# Side-chain swaps in a nanobody against Bacillus subtilis SufU

A loop phenylalanine, with a lysine, a proline and an arginine close by, marks the site on the zinc-dependent sulfurtransferase SufU of Bacillus subtilis where this nanobody is modelled to bind. All structures and changes in binding described here come from computational prediction, with no laboratory measurement.

Target sequence: MSFNANLDTLYRQVIMDHYKNPRNKGVLNDSIVVDMNNPTCGDRIRLTMKLDGDIVEDAKFEGEGCSISMASASMMTQAIKGKDIETALSMSKIFSDMMQGKEYDDSIDLGDIEALQGVSKFPARIKCATLSWKALEKGVAKEEGGN

Starting nanobody: EVQLVESGGGVVQPGGSLRLSCAASGFTFSDDDNYWYRQAAGIERELIASINDDGGTWYVKSVKGRFTISRDNSENTMYLQMNSLRAEDTGLYYCAKPKDPNADFLDLLDPDFAYWGQGTLVTVSS

Here is the predicted structure of the unmutated complex.
Amino acid sequence: MSFNANLDTLYRQVIMDHYKNPRNKGVLNDSIVVDMNNPTCGDRIRLTMKLDGDIVEDAKFEGEGCSISMASASMMTQAIKGKDIETALSMSKIFSDMMQGKEYDDSIDLGDIEALQGVSKFPARIKCATLSWKALEKGVAKEEGGN
Amino acid sequence: EVQLVESGGGVVQPGGSLRLSCAASGFTFSDDDNYWYRQAAGIERELIASINDDGGTWYVKSVKGRFTISRDNSENTMYLQMNSLRAEDTGLYYCAKPKDPNADFLDLLDPDFAYWGQGTLVTVSS
Repeated sequence: MSFNANLDTLYRQVIMDHYKNPRNKGVLNDSIVVDMNNPTCGDRIRLTMKLDGDIVEDAKFEGEGCSISMASASMMTQAIKGKDIETALSMSKIFSDMMQGKEYDDSIDLGDIEALQGVSKFPARIKCATLSWKALEKGVAKEEGGN
Repeated sequence: EVQLVESGGGVVQPGGSLRLSCAASGFTFSDDDNYWYRQAAGIERELIASINDDGGTWYVKSVKGRFTISRDNSENTMYLQMNSLRAEDTGLYYCAKPKDPNADFLDLLDPDFAYWGQGTLVTVSS
């Protein structure tokens, strides 16, 4: 491991915080509901969202899984709440690039999500980090008259 | 008992190639990531490449495009093909495997997460 202890320690602390103190944990009534699972490791998430026009008015999640899948859901719901759908989907694209080790657009403030950038070093864990973002994409597709 | 044994190190001129092997016993290379690290004199051990069972890989920027990690599950062996070697690649090369195949991500950030080999020395000099 590259022992740049200051950066790794900070990112570990942010991930642990979101895992142990998840933001937006729960279920919304009368909302868009998306269930997603990762069959490889057994992670599962239920994302519930309310839209007000093109704005993500509220988003909550329930589920069980590894620290990364739960922390990522906490970070994702925190970041997209109050944002328009186009911005939320842009964040998803940026996160996908981050997980692939690509350069990504840093003009959008990802907040605590940047703590997950080191997951790219561990290919077996990338799907855990992306589960909640896949749920977001599926939820938006349902509302726009898709599946 | 779990053992990792690196081999294939040696002395090579700049621009040369080496292929390192990591033979495992007491476990199989399975669904988790496995790693190559290196340690130059006076420097902390550095993660340089990772590979999972599905062939997903990661490389540190200084070796990307020159080094290739691979694994042969039938021989329970992991490899590091090193091309276009440079003087700064000189060091002791270790393979590593997570102790717990169900380890949470946060445990992987702890230096004691893995079994380590004894290392194989690579010297790049003219």

Numbering is sequential along each chain and follows no antibody scheme. Initially, the binder's CDR1 and CDR2 loops meet the target between Ser120 and Arg125. CDR3 also touches this stretch and extends to the target helices carrying Arg12, Ile15, Met16, Ser67 and Ile68. Each mutant is built on the running best and compared with it.

## D104S

Binder Asp104 in CDR3 rests against target Ser67 and hydrogen bonds to its backbone and side chain. With serine in its place, predicted binding is greatly reduced, and the swap is dropped. The mutant cannot be placed reliably on the target, so it is only an inference that the shorter, neutral side chain fails to sustain those bonds.

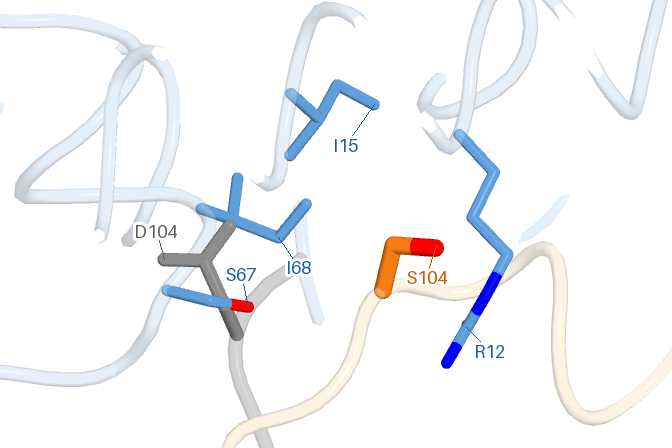
D104S near target Arg12, Ile15, Ser67 and Ile68 (blue), with the old side chain gray, the new one orange and the old binder overlaid on the new pose. The close-ups each come from a single predicted structure, whose polar contacts are dashed; the text goes by what most predictions agree on, which may be fewer bonds.

## N52S

Serine replaces binder Asn52, which lies against target Pro123 and Ala124 from CDR2. Predicted binding is improved, and this mutant becomes the running best. Ser52 keeps both contacts, while binder Phe105 loses target Ile15. A smaller side chain may fit this close approach more comfortably.

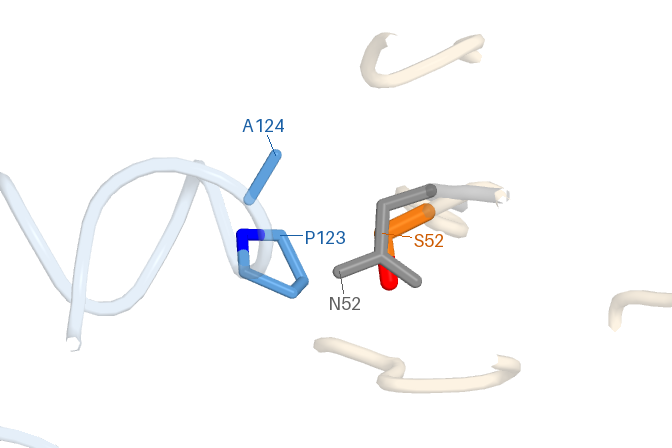
N52S beside target Pro123 and Ala124.

## L106D

Binder Leu106 in CDR3 touches target Ile15, Met16 and Ser67, and its backbone hydrogen bonds to Arg12. Aspartate here is predicted to destabilize the complex strongly and is not kept. Asp106 forms a salt bridge with Arg12 and retains Met16, but leaves Ile15 and Ser67, and binder Asp104 loses its bonds to Ser67. In this background, the new charge pair apparently cannot offset those losses.

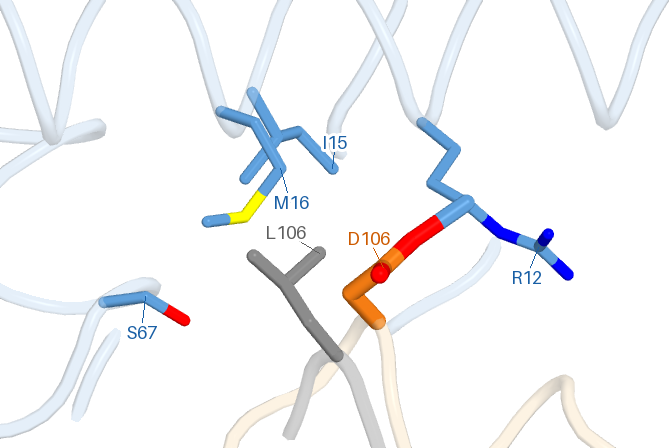
L106D with target Arg12, Ile15, Met16 and Ser67.

## F105Y

This swap adds a hydroxyl to binder Phe105, a CDR3 residue set among target Ile68, Val119, Phe122 and Arg125. It is predicted to stabilize the complex and joins the running best. Tyr105 gives up Arg125, keeps the other partners and gains Ile15 and Gly118. The ring may settle better into this largely nonpolar patch, although no hydrogen bond points to a specific role for the hydroxyl.

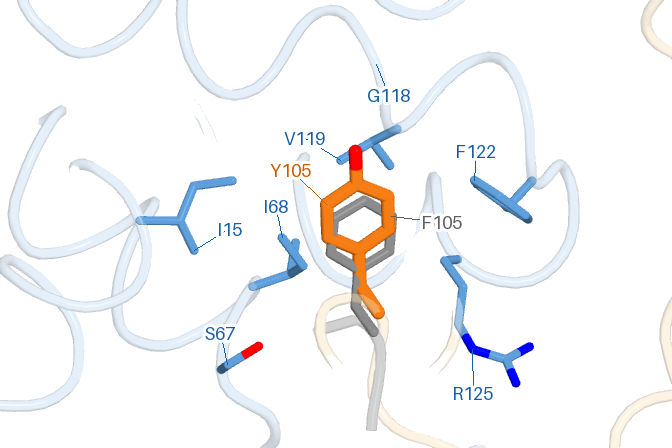
F105Y among target Ile15, Ile68, Gly118, Val119, Phe122 and Arg125.

## G56W

Binder Gly56 in CDR2, which only grazes target Pro123, becomes tryptophan. Predicted binding is essentially unchanged, so glycine stays. The indole lies against target Pro123 and Ile126, suggesting that this edge has room for bulk but offers little in return.

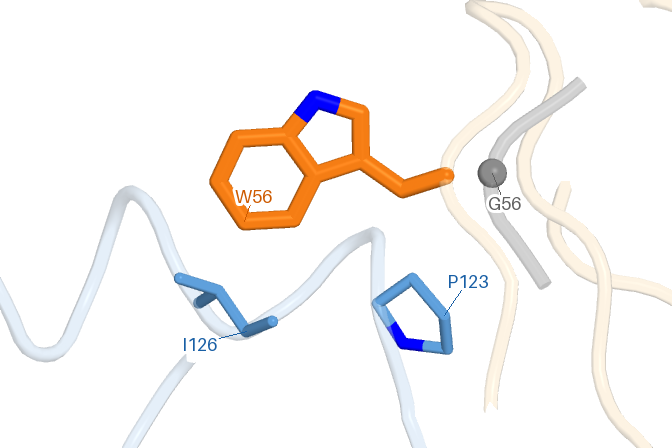
G56W beside target Pro123 and Ile126.

## A103Y

Binder Ala103 in CDR3 hydrogen bonds through its backbone to target Arg125. Tyrosine sharply reduces predicted binding and is discarded. Tyr103 keeps the bond and leans on Arg125, but binder Leu108 loses that arginine and binder Leu106 loses target Ile15. The large ring may unsettle the rest of the loop.

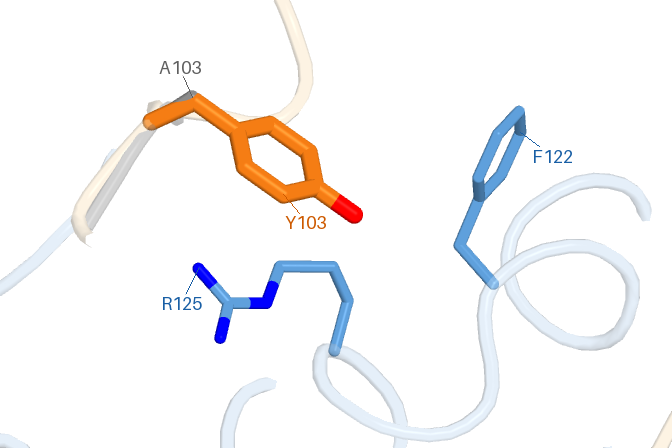
A103Y with target Phe122 and Arg125.

## W58I

Isoleucine replaces binder Trp58, which covers target Ser120 and Lys121 from CDR2. The predicted complex is much less stable, and tryptophan is retained. Ile58 touches target Pro123 instead, probably because a short, branched side chain cannot span the surface that the indole reaches.

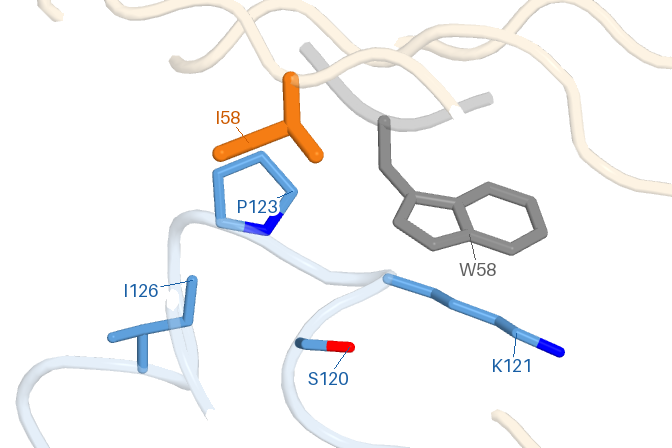
W58I near target Ser120, Lys121, Pro123 and Ile126.

## L106V

Binder Leu106, in contact with target Ile15, Met16 and Ser67, is shortened to valine. Predicted binding is reduced, leaving the running best as it is. Val106 meets target Arg12 and Met16 but neither Ile15 nor Ser67, so reach seems to matter as well as nonpolar character.

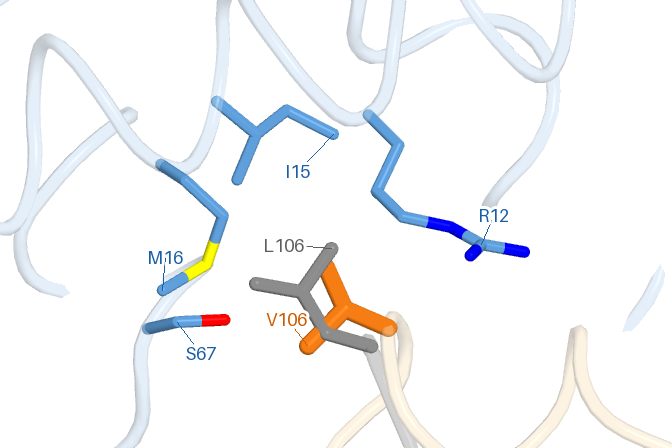
L106V with target Arg12, Ile15, Met16 and Ser67.

## G56I+Y105I

Isoleucine replaces both binder Gly56, at the edge of target Pro123, and binder Tyr105, which contacts target Ile15, Ile68, Gly118, Val119 and Phe122. Predicted binding falls steeply, and neither swap is kept. Ile56 rests on Pro123, Ile105 loses Ile15 and Gly118, and binder Leu106 loses target Ile15 and Ser67. Since position 56 tolerates tryptophan, the missing ring at 105 is the likelier cause, though the pair does not isolate it.

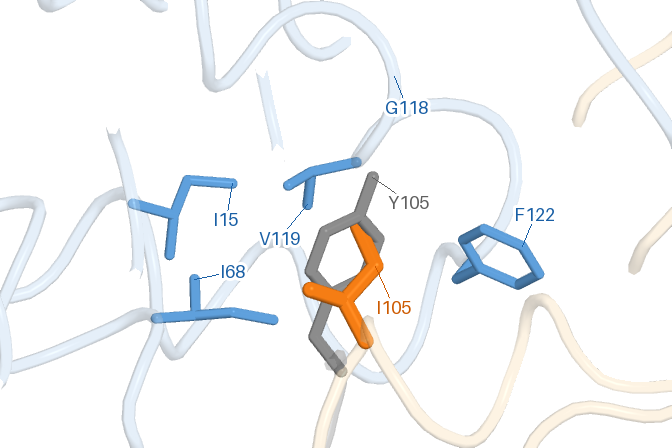
Y105I among target Ile15, Ile68, Gly118, Val119 and Phe122.

## S52F

Binder Ser52, against target Pro123 and Ala124, becomes phenylalanine. The swap is predicted to destabilize the complex severely and is rejected. Phe52 retains only Pro123, binder Ser50 loses its hydrogen bond to the backbone of target Lys121, and binder Trp58 loses target Ser120. Bulk here plausibly pushes CDR2 out of position.

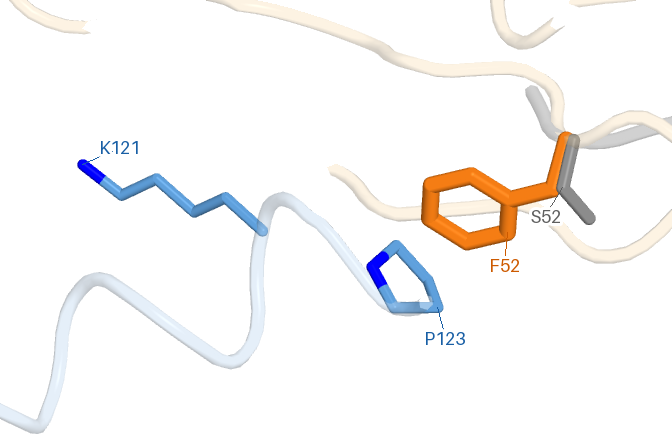
S52F near target Lys121 and Pro123, with the old binder overlaid on the new pose.

## D54E+A114K

Neither binder Asp54 in CDR2 nor Ala114 in CDR3 has a persistent target contact. With glutamate and lysine in their places, predicted binding is slightly improved, and both are carried forward. Glu54 forms a salt bridge with target Lys127, while Lys114 finds no steady partner. Glutamate's extra methylene may bring the charges within reach, but neither swap is tested alone.

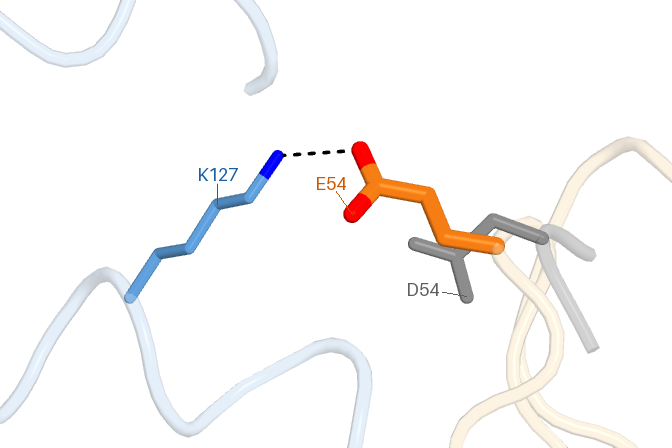
D54E beside target Lys127.

## G56W with Glu54 and Lys114 present

Binder Gly56, still just brushing target Pro123, again becomes tryptophan. Predicted binding stays about level, and the swap is left out. Trp56 now lies on target Ile126, and binder Asp104 sits less snugly against target Ser67. Extra contact at this edge again appears to be worth little.

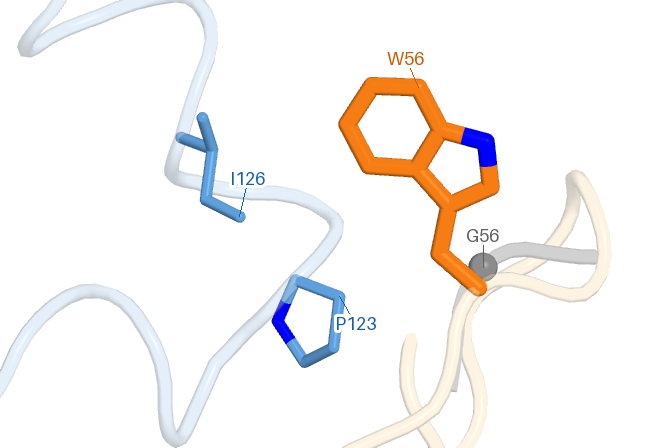
G56W with target Pro123 and Ile126.

## F29L+L106D

Binder Phe29 in CDR1 has no lasting target contact, whereas Leu106 touches target Ile15, Met16 and Ser67. Swapping them for leucine and aspartate leaves predicted binding about unchanged, and the running best stands. Asp106 again pairs with target Arg12 and touches Met16, and binder Asp104 again loses its Ser67 bonds. This time, binder Tyr105 gains hydrogen bonds with target Ser67 and Gly118. These may compensate, but F29L and the other intervening swaps could also explain the contrast with L106D alone.

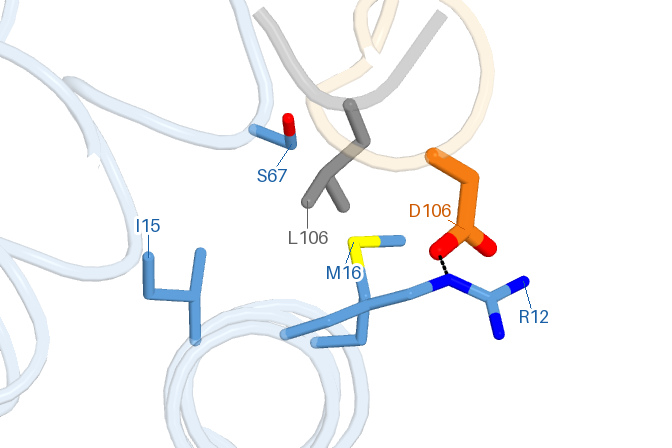
L106D among target Arg12, Ile15, Met16 and Ser67.

## Y105F

Binder Tyr105, against target Ile15, Ile68, Gly118, Val119 and Phe122, reverts to phenylalanine. There is no clear change in predicted binding, and tyrosine stays. Phe105 trades Ile15 and Gly118 for target Arg125. The contacts do not explain why reversing an earlier gain costs so little, but the ring seems more important than its hydroxyl.

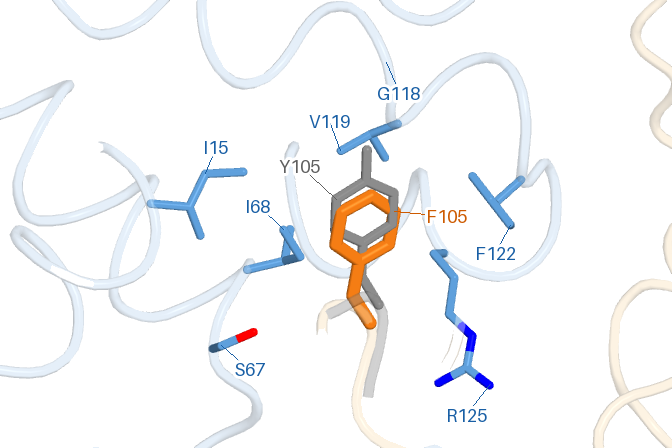
Y105F among target Ile15, Ile68, Gly118, Val119, Phe122 and Arg125.

## Y105F+L106F

Phenylalanine replaces both binder Tyr105, in that same patch, and Leu106, on target Ile15, Met16 and Ser67. Predicted binding is comparable, and the pair is not adopted. Phe105 holds target Ile68, Val119 and Phe122, while Phe106 keeps leucine's partners and adds Arg12. Binder Asp32 and Glu54 lose their salt bridges, so gains and losses may cancel.

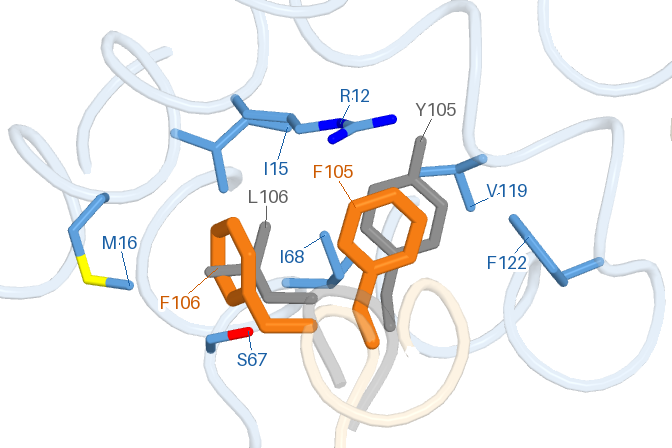
Y105F+L106F with target Arg12, Ile15, Met16, Ser67, Ile68, Val119 and Phe122.

## D104A+L109Y

In CDR3, binder Asp104 hydrogen bonds to target Ser67, and Leu109 touches target Arg12 and Phe122. Alanine and tyrosine at these positions greatly reduce predicted binding, and both are dropped. The binder shifts: Ala104 bonds to Ser67 only through its own backbone, while Tyr109 contacts target Asp8, Tyr11 and Arg12 and bonds to the backbones of Ala115 and Gly118. Loss of the carboxylate would fit the D104S result, although the tyrosine may contribute.

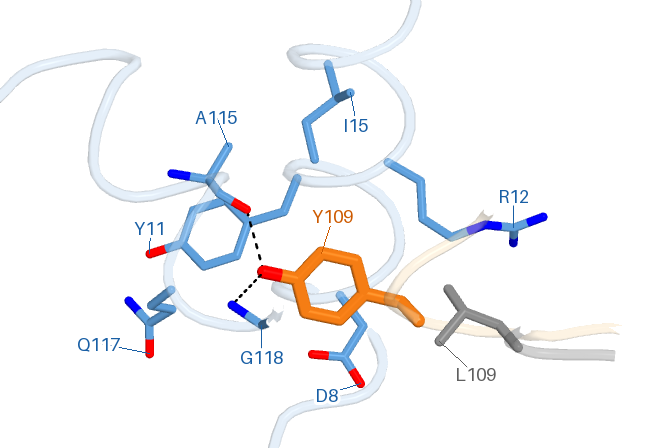
L109Y near target Asp8, Tyr11, Arg12, Ala115 and Gly118, with the old binder overlaid on the new pose.

## N102Q

Binder Asn102 in CDR3 skims target Thr40, Cys41 and Arg125. Lengthening it to glutamine has little effect on predicted binding, so asparagine remains. Gln102 touches the same residues just as lightly, which probably accounts for the indifference.

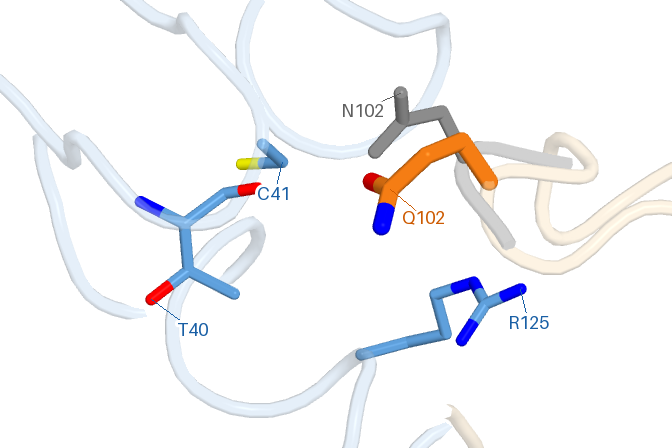
N102Q near target Thr40, Cys41 and Arg125.

## T57W

Tryptophan replaces binder Thr57, a CDR2 residue in marginal contact with target Pro123. Predicted binding is much the same, and the swap is set aside. Trp57 hardly engages Pro123 either, suggesting that its bulk lies outside the interface, although binder Ser52 and Leu106 lose some contacts.

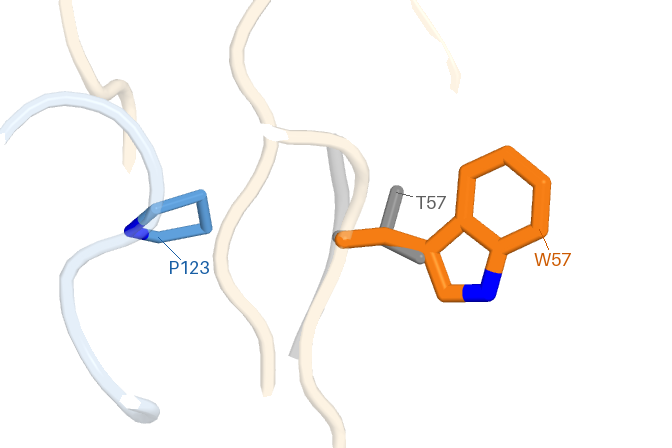
T57W beside target Pro123.

## L108D

Binder Leu108 in CDR3 sits against target Phe122 and Arg125. Aspartate is predicted to destabilize the complex greatly, and leucine is kept. No dependable binding arrangement emerges. Despite the nearby arginine, a carboxylate is probably a poor substitute for nonpolar contact with the phenylalanine ring.

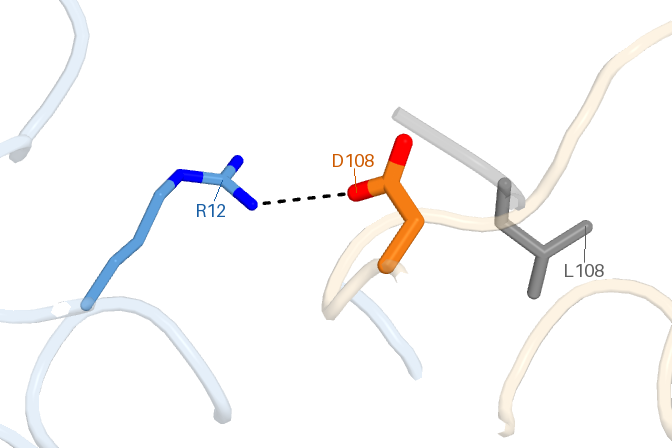
L108D with target Arg12, the old binder overlaid on the new pose.

## The final design and what SufU favors

The overall best design carries N52S+D54E+F105Y+A114K. Its predicted binding is greatly improved over the start, and its interface is modelled with confidence.

Final nanobody: EVQLVESGGGVVQPGGSLRLSCAASGFTFSDDDNYWYRQAAGIERELIASISDEGGTWYVKSVKGRFTISRDNSENTMYLQMNSLRAEDTGLYYCAKPKDPNADYLDLLDPDFKYWGQGTLVTVSS

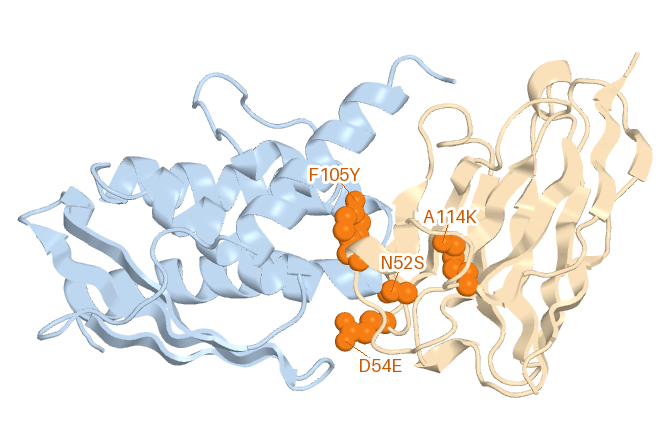
The final complex, with the target pale blue, the binder pale orange and side chains that differ from the start as orange spheres.

The predictions favor a binder that surrounds target Phe122 and covers the neighboring helices with nonpolar side chains. In CDR3, this means tyrosine or phenylalanine at 105 and leucine at 108. Leucine also suits 106, where valine falls short, phenylalanine is tolerated alongside Y105F, and aspartate is costly in one background but neutral in another. In CDR2, the preference is for a small residue at 52, against target Pro123 and Ala124, and a broad tryptophan at 58, over target Ser120 and Lys121.

Polar contacts frame this core. Binder Asp104 bonds to target Ser67, binder Asp32 and Asp33 (never varied) pair with target Arg125, and binder Glu54 may add a little through target Lys127. The predictions argue against bulky rings at binder positions 52 and 103, aspartate at 108 and removal of the carboxylate at 104, while tryptophan at 56 or 57 and glutamine at 102 bring no clear benefit.